# Point mutations in a nanobody designed against a NUDIX hydrolase

The target was a NUDIX hydrolase from Burkholderiaceae, possibly a single domain of the protein: MRERATVLLVRRQSVLLVRERGGPWLLPGTTVEYDELTIVAAIRALHEDTGVAASAVAFLFEQVSAHHLHHVFRIAIPDDVHPRPSAGGRLHELLWVDASQLAQVSATPGTRAILHRAMGGVHESSRSSWNHDAAGPGAAAGIGRRWR

The starting design was a nanobody (VHH) of 125 residues: QVQLQESGGGLVQPGGSLRLSCAASGFTVSTAIMGWFRQAPGKEREFVAASSRRDGSTNYADSVKGRFTISTDNAKNTVYLQMNSLNSGDTAVYYCAAIRQIGQTGPTGYYYVYWGQGTQVTVSS

This is the structural model for those sequences.
Amino acid sequence: MRERATVLLVRRQSVLLVRERGGPWLLPGTTVEYDELTIVAAIRALHEDTGVAASAVAFLFEQVSAHHLHHVFRIAIPDDVHPRPSAGGRLHELLWVDASQLAQVSATPGTRAILHRAMGGVHESSRSSWNHDAAGPGAAAGIGRRWR
Amino acid sequence: QVQLQESGGGLVQPGGSLRLSCAASGFTVSTAIMGWFRQAPGKEREFVAASSRRDGSTNYADSVKGRFTISTDNAKNTVYLQMNSLNSGDTAVYYCAAIRQIGQTGPTGYYYVYWGQGTQVTVSS
């Protein structure tokens, strides 16, 4: 199964979605390279795709999809940091989405599942804000995975 | 307070070598993931190399693999980037980064990413 570092880039109560021209919205991310630590992959993807230099990173959880194991990380940024598509990248558009707007956004099923889980879902009594401290059972996978 | 100070940058001819240093204070480098990133003019900051505190493993960007080596001197609390066979594509400001866990021990919890101020490497063509 391919591994992906998937980023919830959060500003206030909004998360950043990205897309290629004509594509569905998805969370920023990239394939974890062979022998790469997943947290390094998350920082790398964010910098290369959006120009954002991460300052604080939290591992949230692992999420399996049909073809990927997602290592999901939350990254918060100050209000004066402005993500942008890189000139040579495949991303065309960026969109800030808050919890109340998710139903109106055409996102991939994997992105919807991750967002639903990260917000605590409609079935939880917790705050309707992004989960800041979910330390899941992926402790070894949360930092990275190496060949044995 | 956490500080990272890079040094060792400069002007070098193609095919040459440089060694960058990143002196750390306010934490012990062996307790963090230490890495190097670089930013060429007009480009986004890109990953170069990292060393994991967990098992001492290293990883490199494809563009530098086989030419660059990250290493650590724990006695000096310093991380190095040995850069060999330099070419014009390596011209950039090089930043040291430290990824440090706060709170709970282990890989769960929050990590702060600390950045140095950068050191310029120029490979003259």
């Amino acid at each position: 199964m391919r591994e992906r570092a998937t980023v919830l880039l959060v500003r206030r109560q909004s998360v950043l979605l990205v897309r290629e021209r004509g594509g569905p919205w998805l969370l920023p991310g990239t394939t974890v390279e062979y022998d790469e630590l997943t947290i390094v992959a998350a920082i790398r993807a964010l910098h290369e795709d959006t120009g954002v230099a991460a300052s604080a990173v939290a591992f949230l959880f692992e999420q399996v999809s049909a073809h990927h194991l997602h290592h999901v990380f939350r990254i918060a940024i100050p209000d004066d940091v402005h993500p942008r598509p890189s000139a040579g990248g495949r991303l065309h558009e960026l969109l800030w989405v808050d919890a109340s707007q998710l139903a109106q956004v055409s996102a991939t099923p994997g992105t919807r599942a991750i967002l639903h889980r990260a917000m605590g879902g409609v079935h939880e009594s917790s705050r309707s804000s992004w989960n800041h401290d979910a330390a899941g059972p992926g402790a070894a996978a949360g930092i990275g995975r190496r060949w044995r | 307070q956490v500080q990272l100070q890079e040094s060792g940058g400069g002007l070098v001819q193609p095919g040459g070598s440089l060694r960058l240093s990143c002196a750390a204070s306010g934490f012990t480098v062996s307790t963090a993931i230490m890495g190097w990133f670089r930013q060429a003019p007009g480009k986004e900051r890109e990953f170069v190399a990292a060393s994991s505190r967990r098992d001492g493993s290293t990883n490199y960007a494809d563009s530098v693999k086989g030419r660059f080596t990250i290493s650590t001197d724990n006695a000096k609390n310093t991380v190095y980037l040995q850069m060999n066979s330099l070419n014009s594509g390596d011209t950039a400001v090089y930043y040291c980064a430290a990824i440090r866990q706060i709170g709970q021990t282990g890989p769960t919890g929050y990590y702060y990413v600390y950045w140095g101020q950068g050191t310029q490497v120029t490979v003259s063509s």

The site comprised a target helix bearing Ile39, Val40, Ile43, Arg44 and His47, the preceding loop with Asp35, Glu36 and Leu37, and a strand around Val57. The nanobody's framework met the helix, CDR1 and CDR2 faced the loop, and CDR3 ran alongside the strand. Residues are numbered sequentially along each chain, not by an antibody convention. All structures and binding changes were predicted by computer rather than measured in the laboratory.

## 1. V113T

The CDR3 mutation V113T was predicted to weaken binding severely. Val113 had rested against target Ile43, Ala54 and Ser55, forming a backbone hydrogen bond with the last. With threonine, no reliable complex emerged. The two side chains are similar in shape, which suggests that a hydroxyl was poorly tolerated in this largely nonpolar spot.

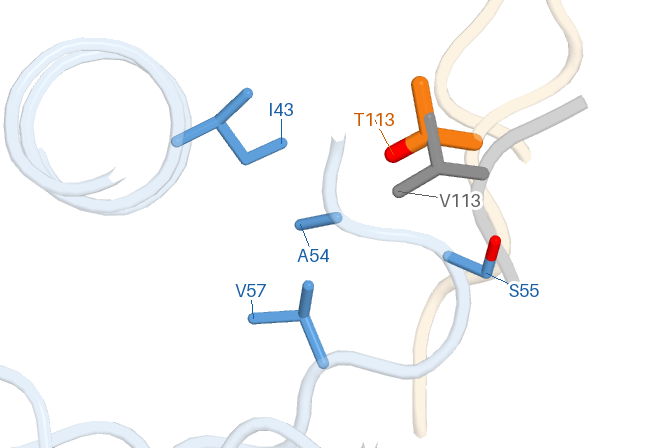
V113T beside target Ile43, Ala54, Ser55 and Val57, with the old side chain gray, the new one orange and target residues blue. Only one of the repeated predictions is pictured each time, with dashes for its possible hydrogen bonds; the text follows the consensus of the predictions, so the two can differ.

## 2. N59D

In CDR2, N59D underperformed the starting design in silico. Asn59 had touched target Asp35 and Glu36, whereas aspartate kept only Glu36, placing like charges close together. Repulsion probably outweighed a new hydrogen bond from binder Glu44 to the target's Ala87 backbone.

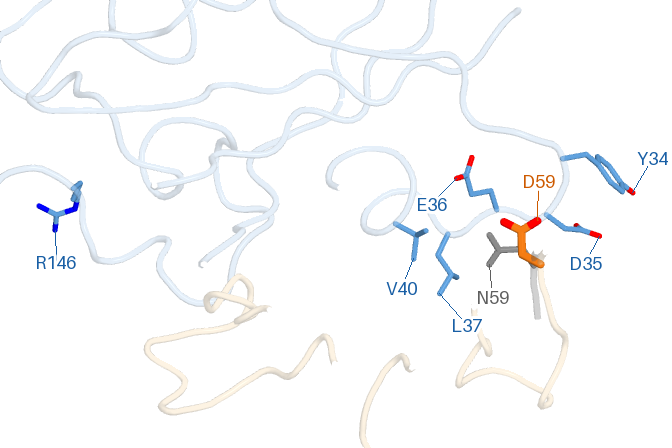
N59D with target Asp35, Glu36 and Leu37.

## 3. S57E

S57E, also in CDR2, was computed to be unfavorable. Ser57 had contacted target Arg146, but glutamate found no stable partner, and binder contacts with target Glu36, Leu37 and His47 were lost. The nearby acidic loop may again have repelled a carboxylate.

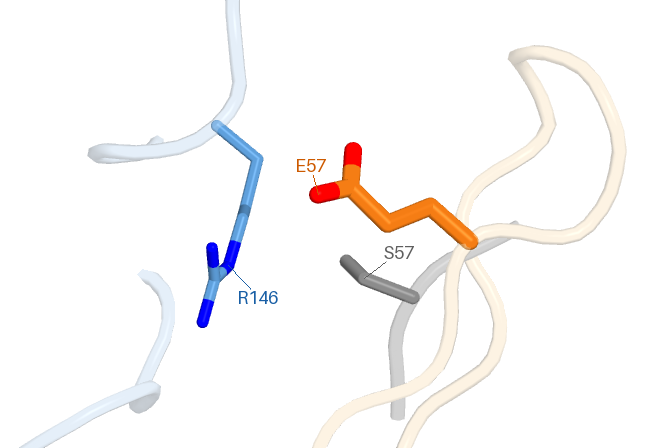
S57E with target Arg146.

## 4. P107F

P107F in CDR3 left predicted binding essentially unchanged. Pro107 had only grazed target Ile143, and phenylalanine made no lasting contact, so the position appeared peripheral.

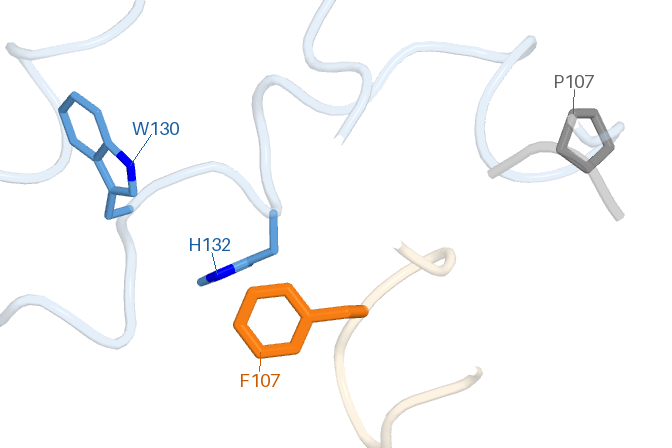
P107F with target Trp130 and His132, the old binder superimposed on the new arrangement.

## 5. I33F

The CDR1 mutation I33F was predicted to diminish binding drastically. Ile33 had leaned on target Leu37, but with phenylalanine the binder could not be placed reliably. The rigid ring was probably too bulky for the space. The starting design was retained.

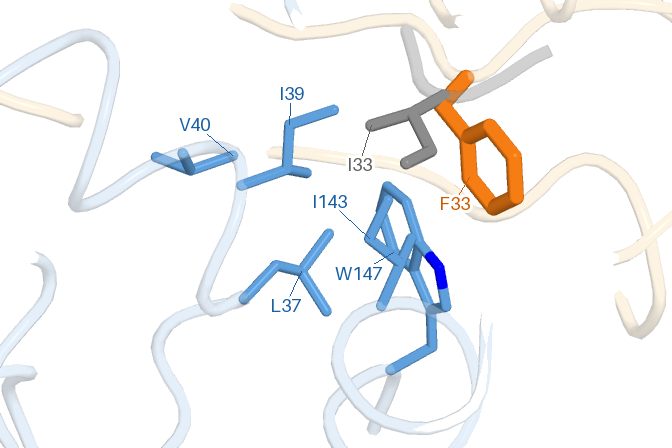
I33F with target Leu37, Ile39 and Val40.

## 6. D55Q

D55Q in CDR2 was predicted to strengthen binding, and the variant became the working design. Asp55 had merely brushed target Arg146, whereas Gln55 lay against target Leu37. Binder Ser57 replaced Ser52 against that leucine and hydrogen-bonded to the target's Asp35 backbone, while binder Ala50 reached target Val40. The gain may have reflected this wider resettling of CDR2 more than glutamine itself.

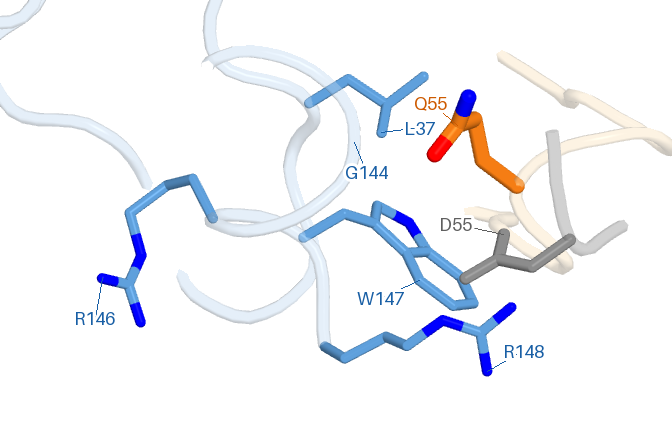
D55Q with target Leu37, Arg146 and Trp147.

## 7. A50V

With A50V in CDR2, the nanobody was predicted to bind more weakly than the working design. Both side chains touched target Val40, but valine's extra bulk may have nudged its neighbors away. Despite new contacts elsewhere, binder Ser57 lost target Asp35 and Leu37, and binder Ile99 lost target Ile39.

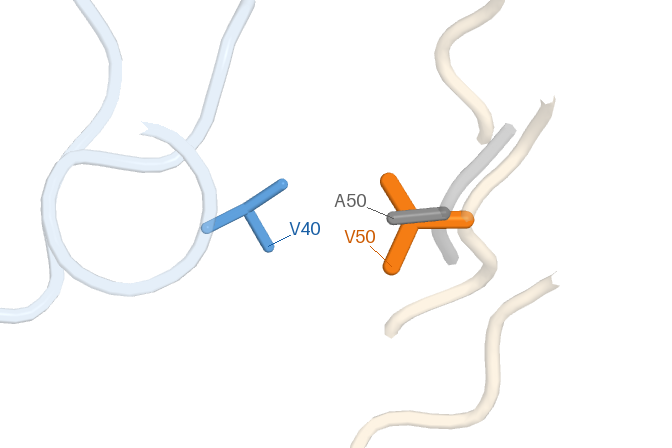
A50V with target Val40.

## 8. Y111S

Y111S in CDR3 was computed to be roughly neutral and was not kept. Serine gave up the tyrosine's contacts with target Ile39 and Ile143 but preserved its backbone hydrogen bond to target Val57. The aromatic ring thus appeared dispensable.

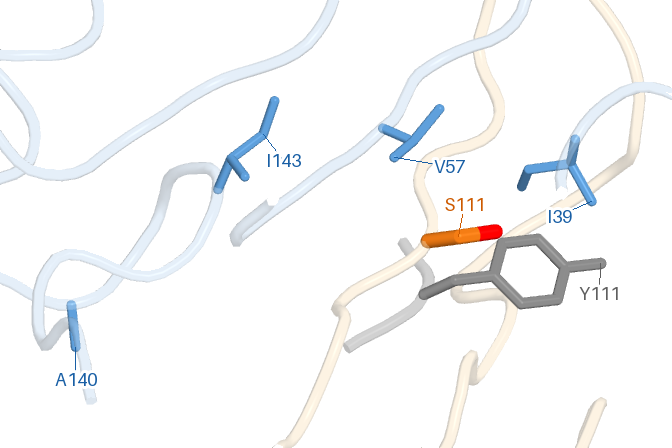
Y111S with target Ile39, Val57 and Ile143.

## 9. Y111L

At the same position, Y111L underperformed the working design by a wide margin in silico. Leucine kept target Ile39 and the bond to Val57, and exchanged Ile143 for Trp147. The binder shifted, however, and its Ser57 lost hold of the target loop. Local contacts did not explain why leucine fared so much worse than serine.

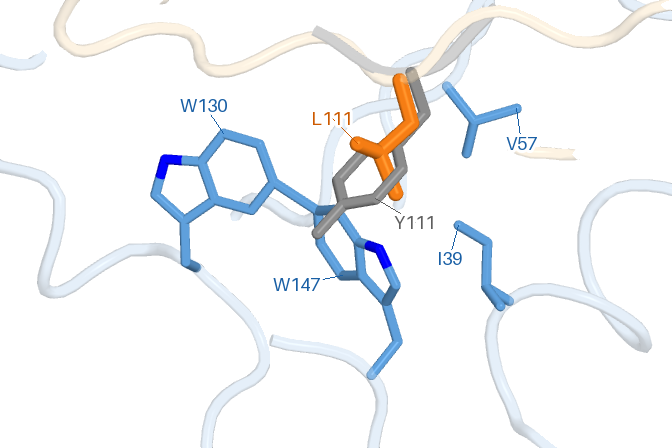
Y111L with target Ile39, Val57 and Trp147, the old binder superimposed on the new arrangement.

## 10. S57D

S57D was computed to be highly unfavorable. Aspartate lost serine's hydrogen bond to the target's Asp35 backbone and its contact with Leu37. The binder moved, and its Phe37, Ala50 and Gln55 parted from target His47, Val40 and Leu37, respectively. As in step 3, repulsion from the acidic loop was a likely cause.

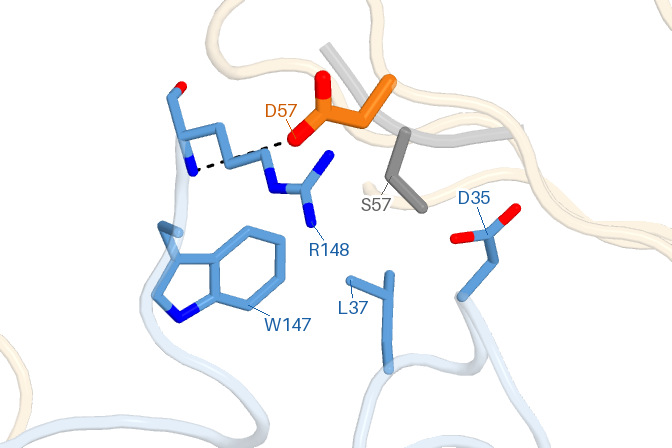
S57D with target Asp35 and Leu37.

## 11. S57R

S57R was predicted to boost binding and joined D55Q in the working design. Arginine stayed against target Leu37 and replaced the hydrogen bond to Asp35 with a salt bridge. Its long aliphatic stem and positive tip plausibly suited a loop that is both hydrophobic and acidic, consistent with the results for glutamate and aspartate.

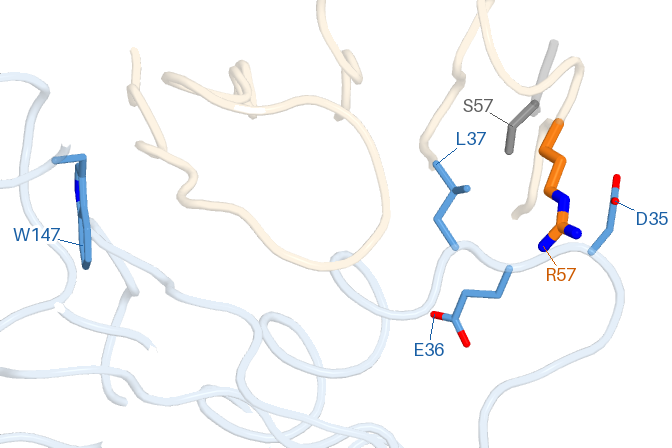
S57R with target Asp35, Glu36 and Leu37.

## 12. G109E

The CDR3 mutation G109E outperformed the working design in silico and was carried forward. Gly109 had formed a backbone hydrogen bond with target Phe59. Glutamate preserved it and also settled against that residue as the binder shifted. No salt bridge appeared, so added contact or a less flexible backbone seemed a likelier explanation than charge.

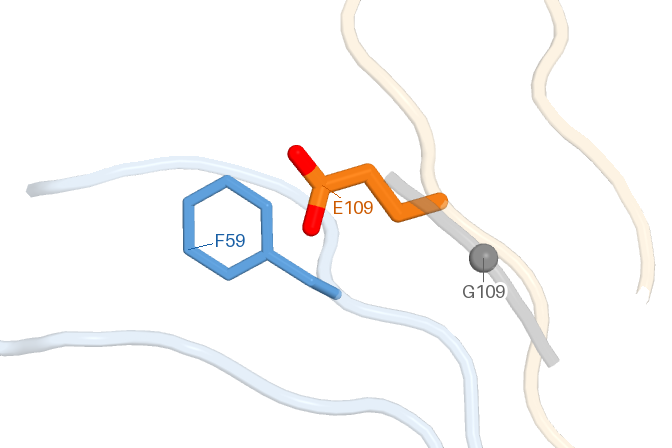
G109E with target Phe59.

## 13. Q55D

The reversion Q55D had little effect on predicted binding, and glutamine was kept. Aspartate now touched target Leu37 just as glutamine had. Binder Arg57 lost its salt bridge, while binder Tyr112 gained target Ser55. The advantage seen in step 6 therefore seemed to depend on the surrounding sequence.

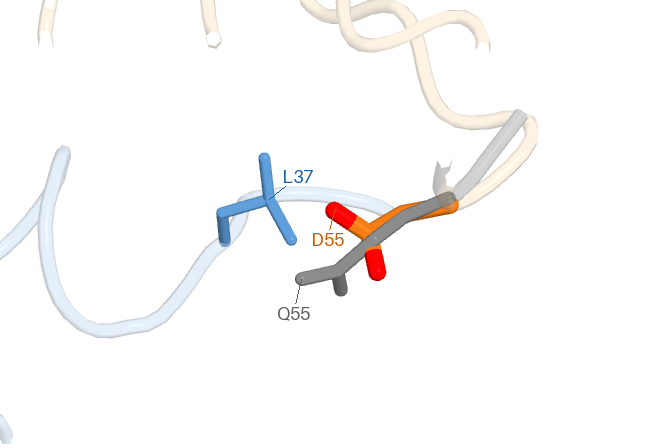
Q55D with target Leu37.

## 14. Y110F

Y110F in CDR3 performed on a par with the working design in silico and was set aside. Either ring lay against target Ala58, suggesting that the hydroxyl contributed little. The salt bridge from binder Arg57 again disappeared without evident cost, so that pairing alone was unlikely to account for arginine's benefit.

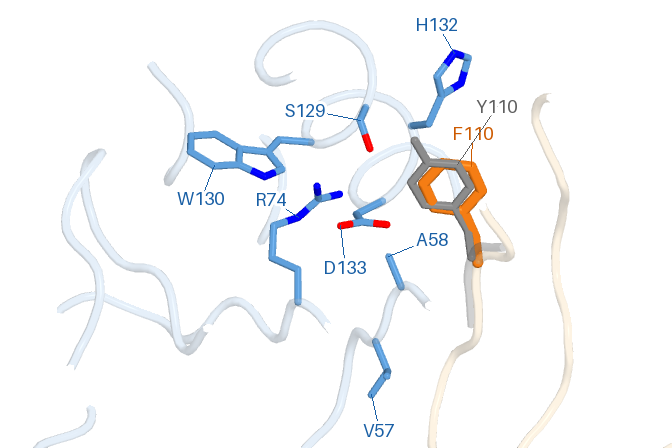
Y110F with target Val57, Ala58 and Arg74.

## 15. Y111E

Y111E was predicted to weaken binding greatly. Glutamate retained the contact with target Ile39 and the bond to Val57, but the binder was displaced. Its Tyr110 gained target Ala56, Val57 and Arg74, while its Glu109 lost target Phe59 and its Arg57 lost target Asp35. Charge beside Ile39 may have been costly, but could not explain the similar result with leucine. What the two shared was a shift of the whole binder.

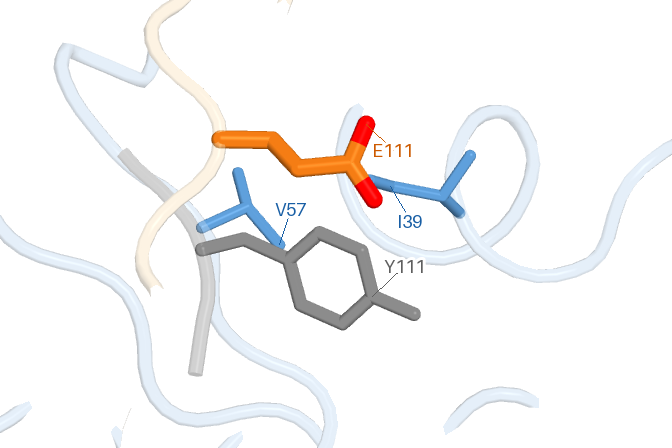
Y111E with target Ile39 and Val57.

## 16. T108R

T108R in CDR3 made no appreciable difference to predicted binding and was not adopted. Thr108 had skimmed target Ala58, Phe59 and Leu60. Arginine made firmer contact with Leu60, which apparently added little at the edge of the site.

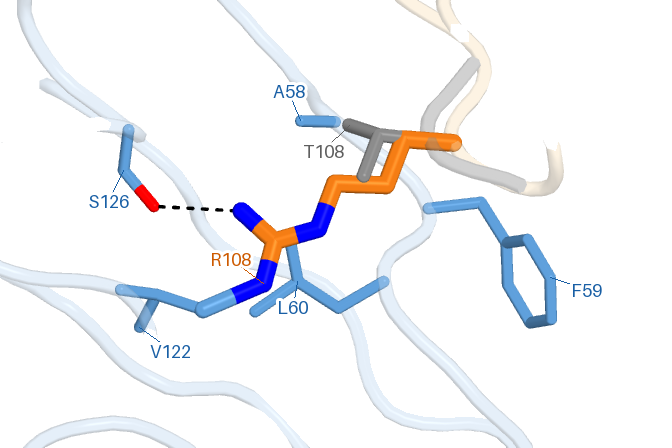
T108R with target Ala58, Phe59 and Leu60.

## 17. Q55Y

The Q55Y variant was predicted to bind about as tightly as the working design, which was retained. Tyrosine rested on target Leu37 as glutamine and aspartate had, suggesting that this contact had become insensitive to side-chain chemistry.

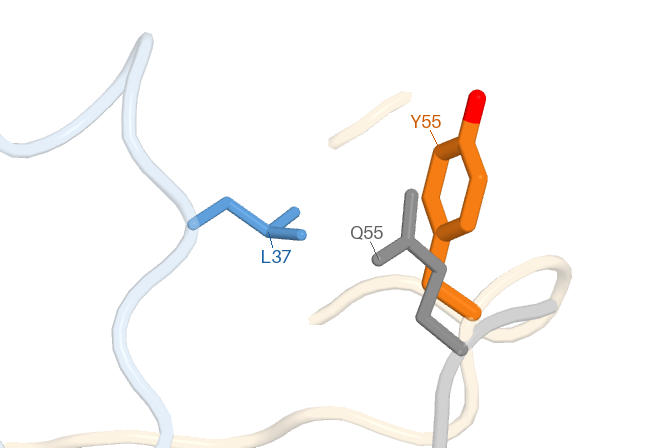
Q55Y with target Leu37.

## The final design

The best design carried D55Q/S57R/G109E. It was predicted to bind much more tightly than the starting nanobody, with a confidently modelled interface.

Its sequence was: QVQLQESGGGLVQPGGSLRLSCAASGFTVSTAIMGWFRQAPGKEREFVAASSRRQGRTNYADSVKGRFTISTDNAKNTVYLQMNSLNSGDTAVYYCAAIRQIGQTGPTEYYYVYWGQGTQVTVSS

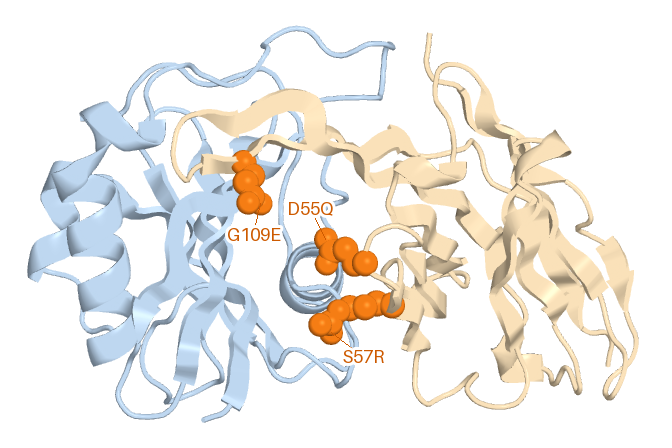
The final complex, with the target pale blue, the binder pale orange and the side chains that differ from the start as orange spheres.

## What the target wants from a binder

The predictions favored a nonpolar face against the target helix, provided by binder Phe37, Phe47, Ala50, Ile99, Val113 and Trp115, with Ile33 against the adjoining target Leu37. Of these, only positions 33, 50 and 113 were varied, and each preferred its original aliphatic side chain. Added bulk at 33 or 50 and a hydroxyl at 113 were disfavored.

At the target's acidic loop, the predictions favored arginine at binder position 57 and disfavored carboxylates at 57 and 59. Position 55 accepted glutamine, aspartate or tyrosine once Arg57 and Glu109 were present.

Along the target strand, binder positions 109, 111 and 113 supplied backbone hydrogen bonds to target Phe59, Val57 and Ser55. Glutamate was preferred to glycine at 109, either aromatic ring tested served at 110, and the substitutions at 107 and 108 mattered little. At 111, the predictions favored tyrosine or serine, and strongly disfavored leucine and glutamate even though both kept the backbone bond.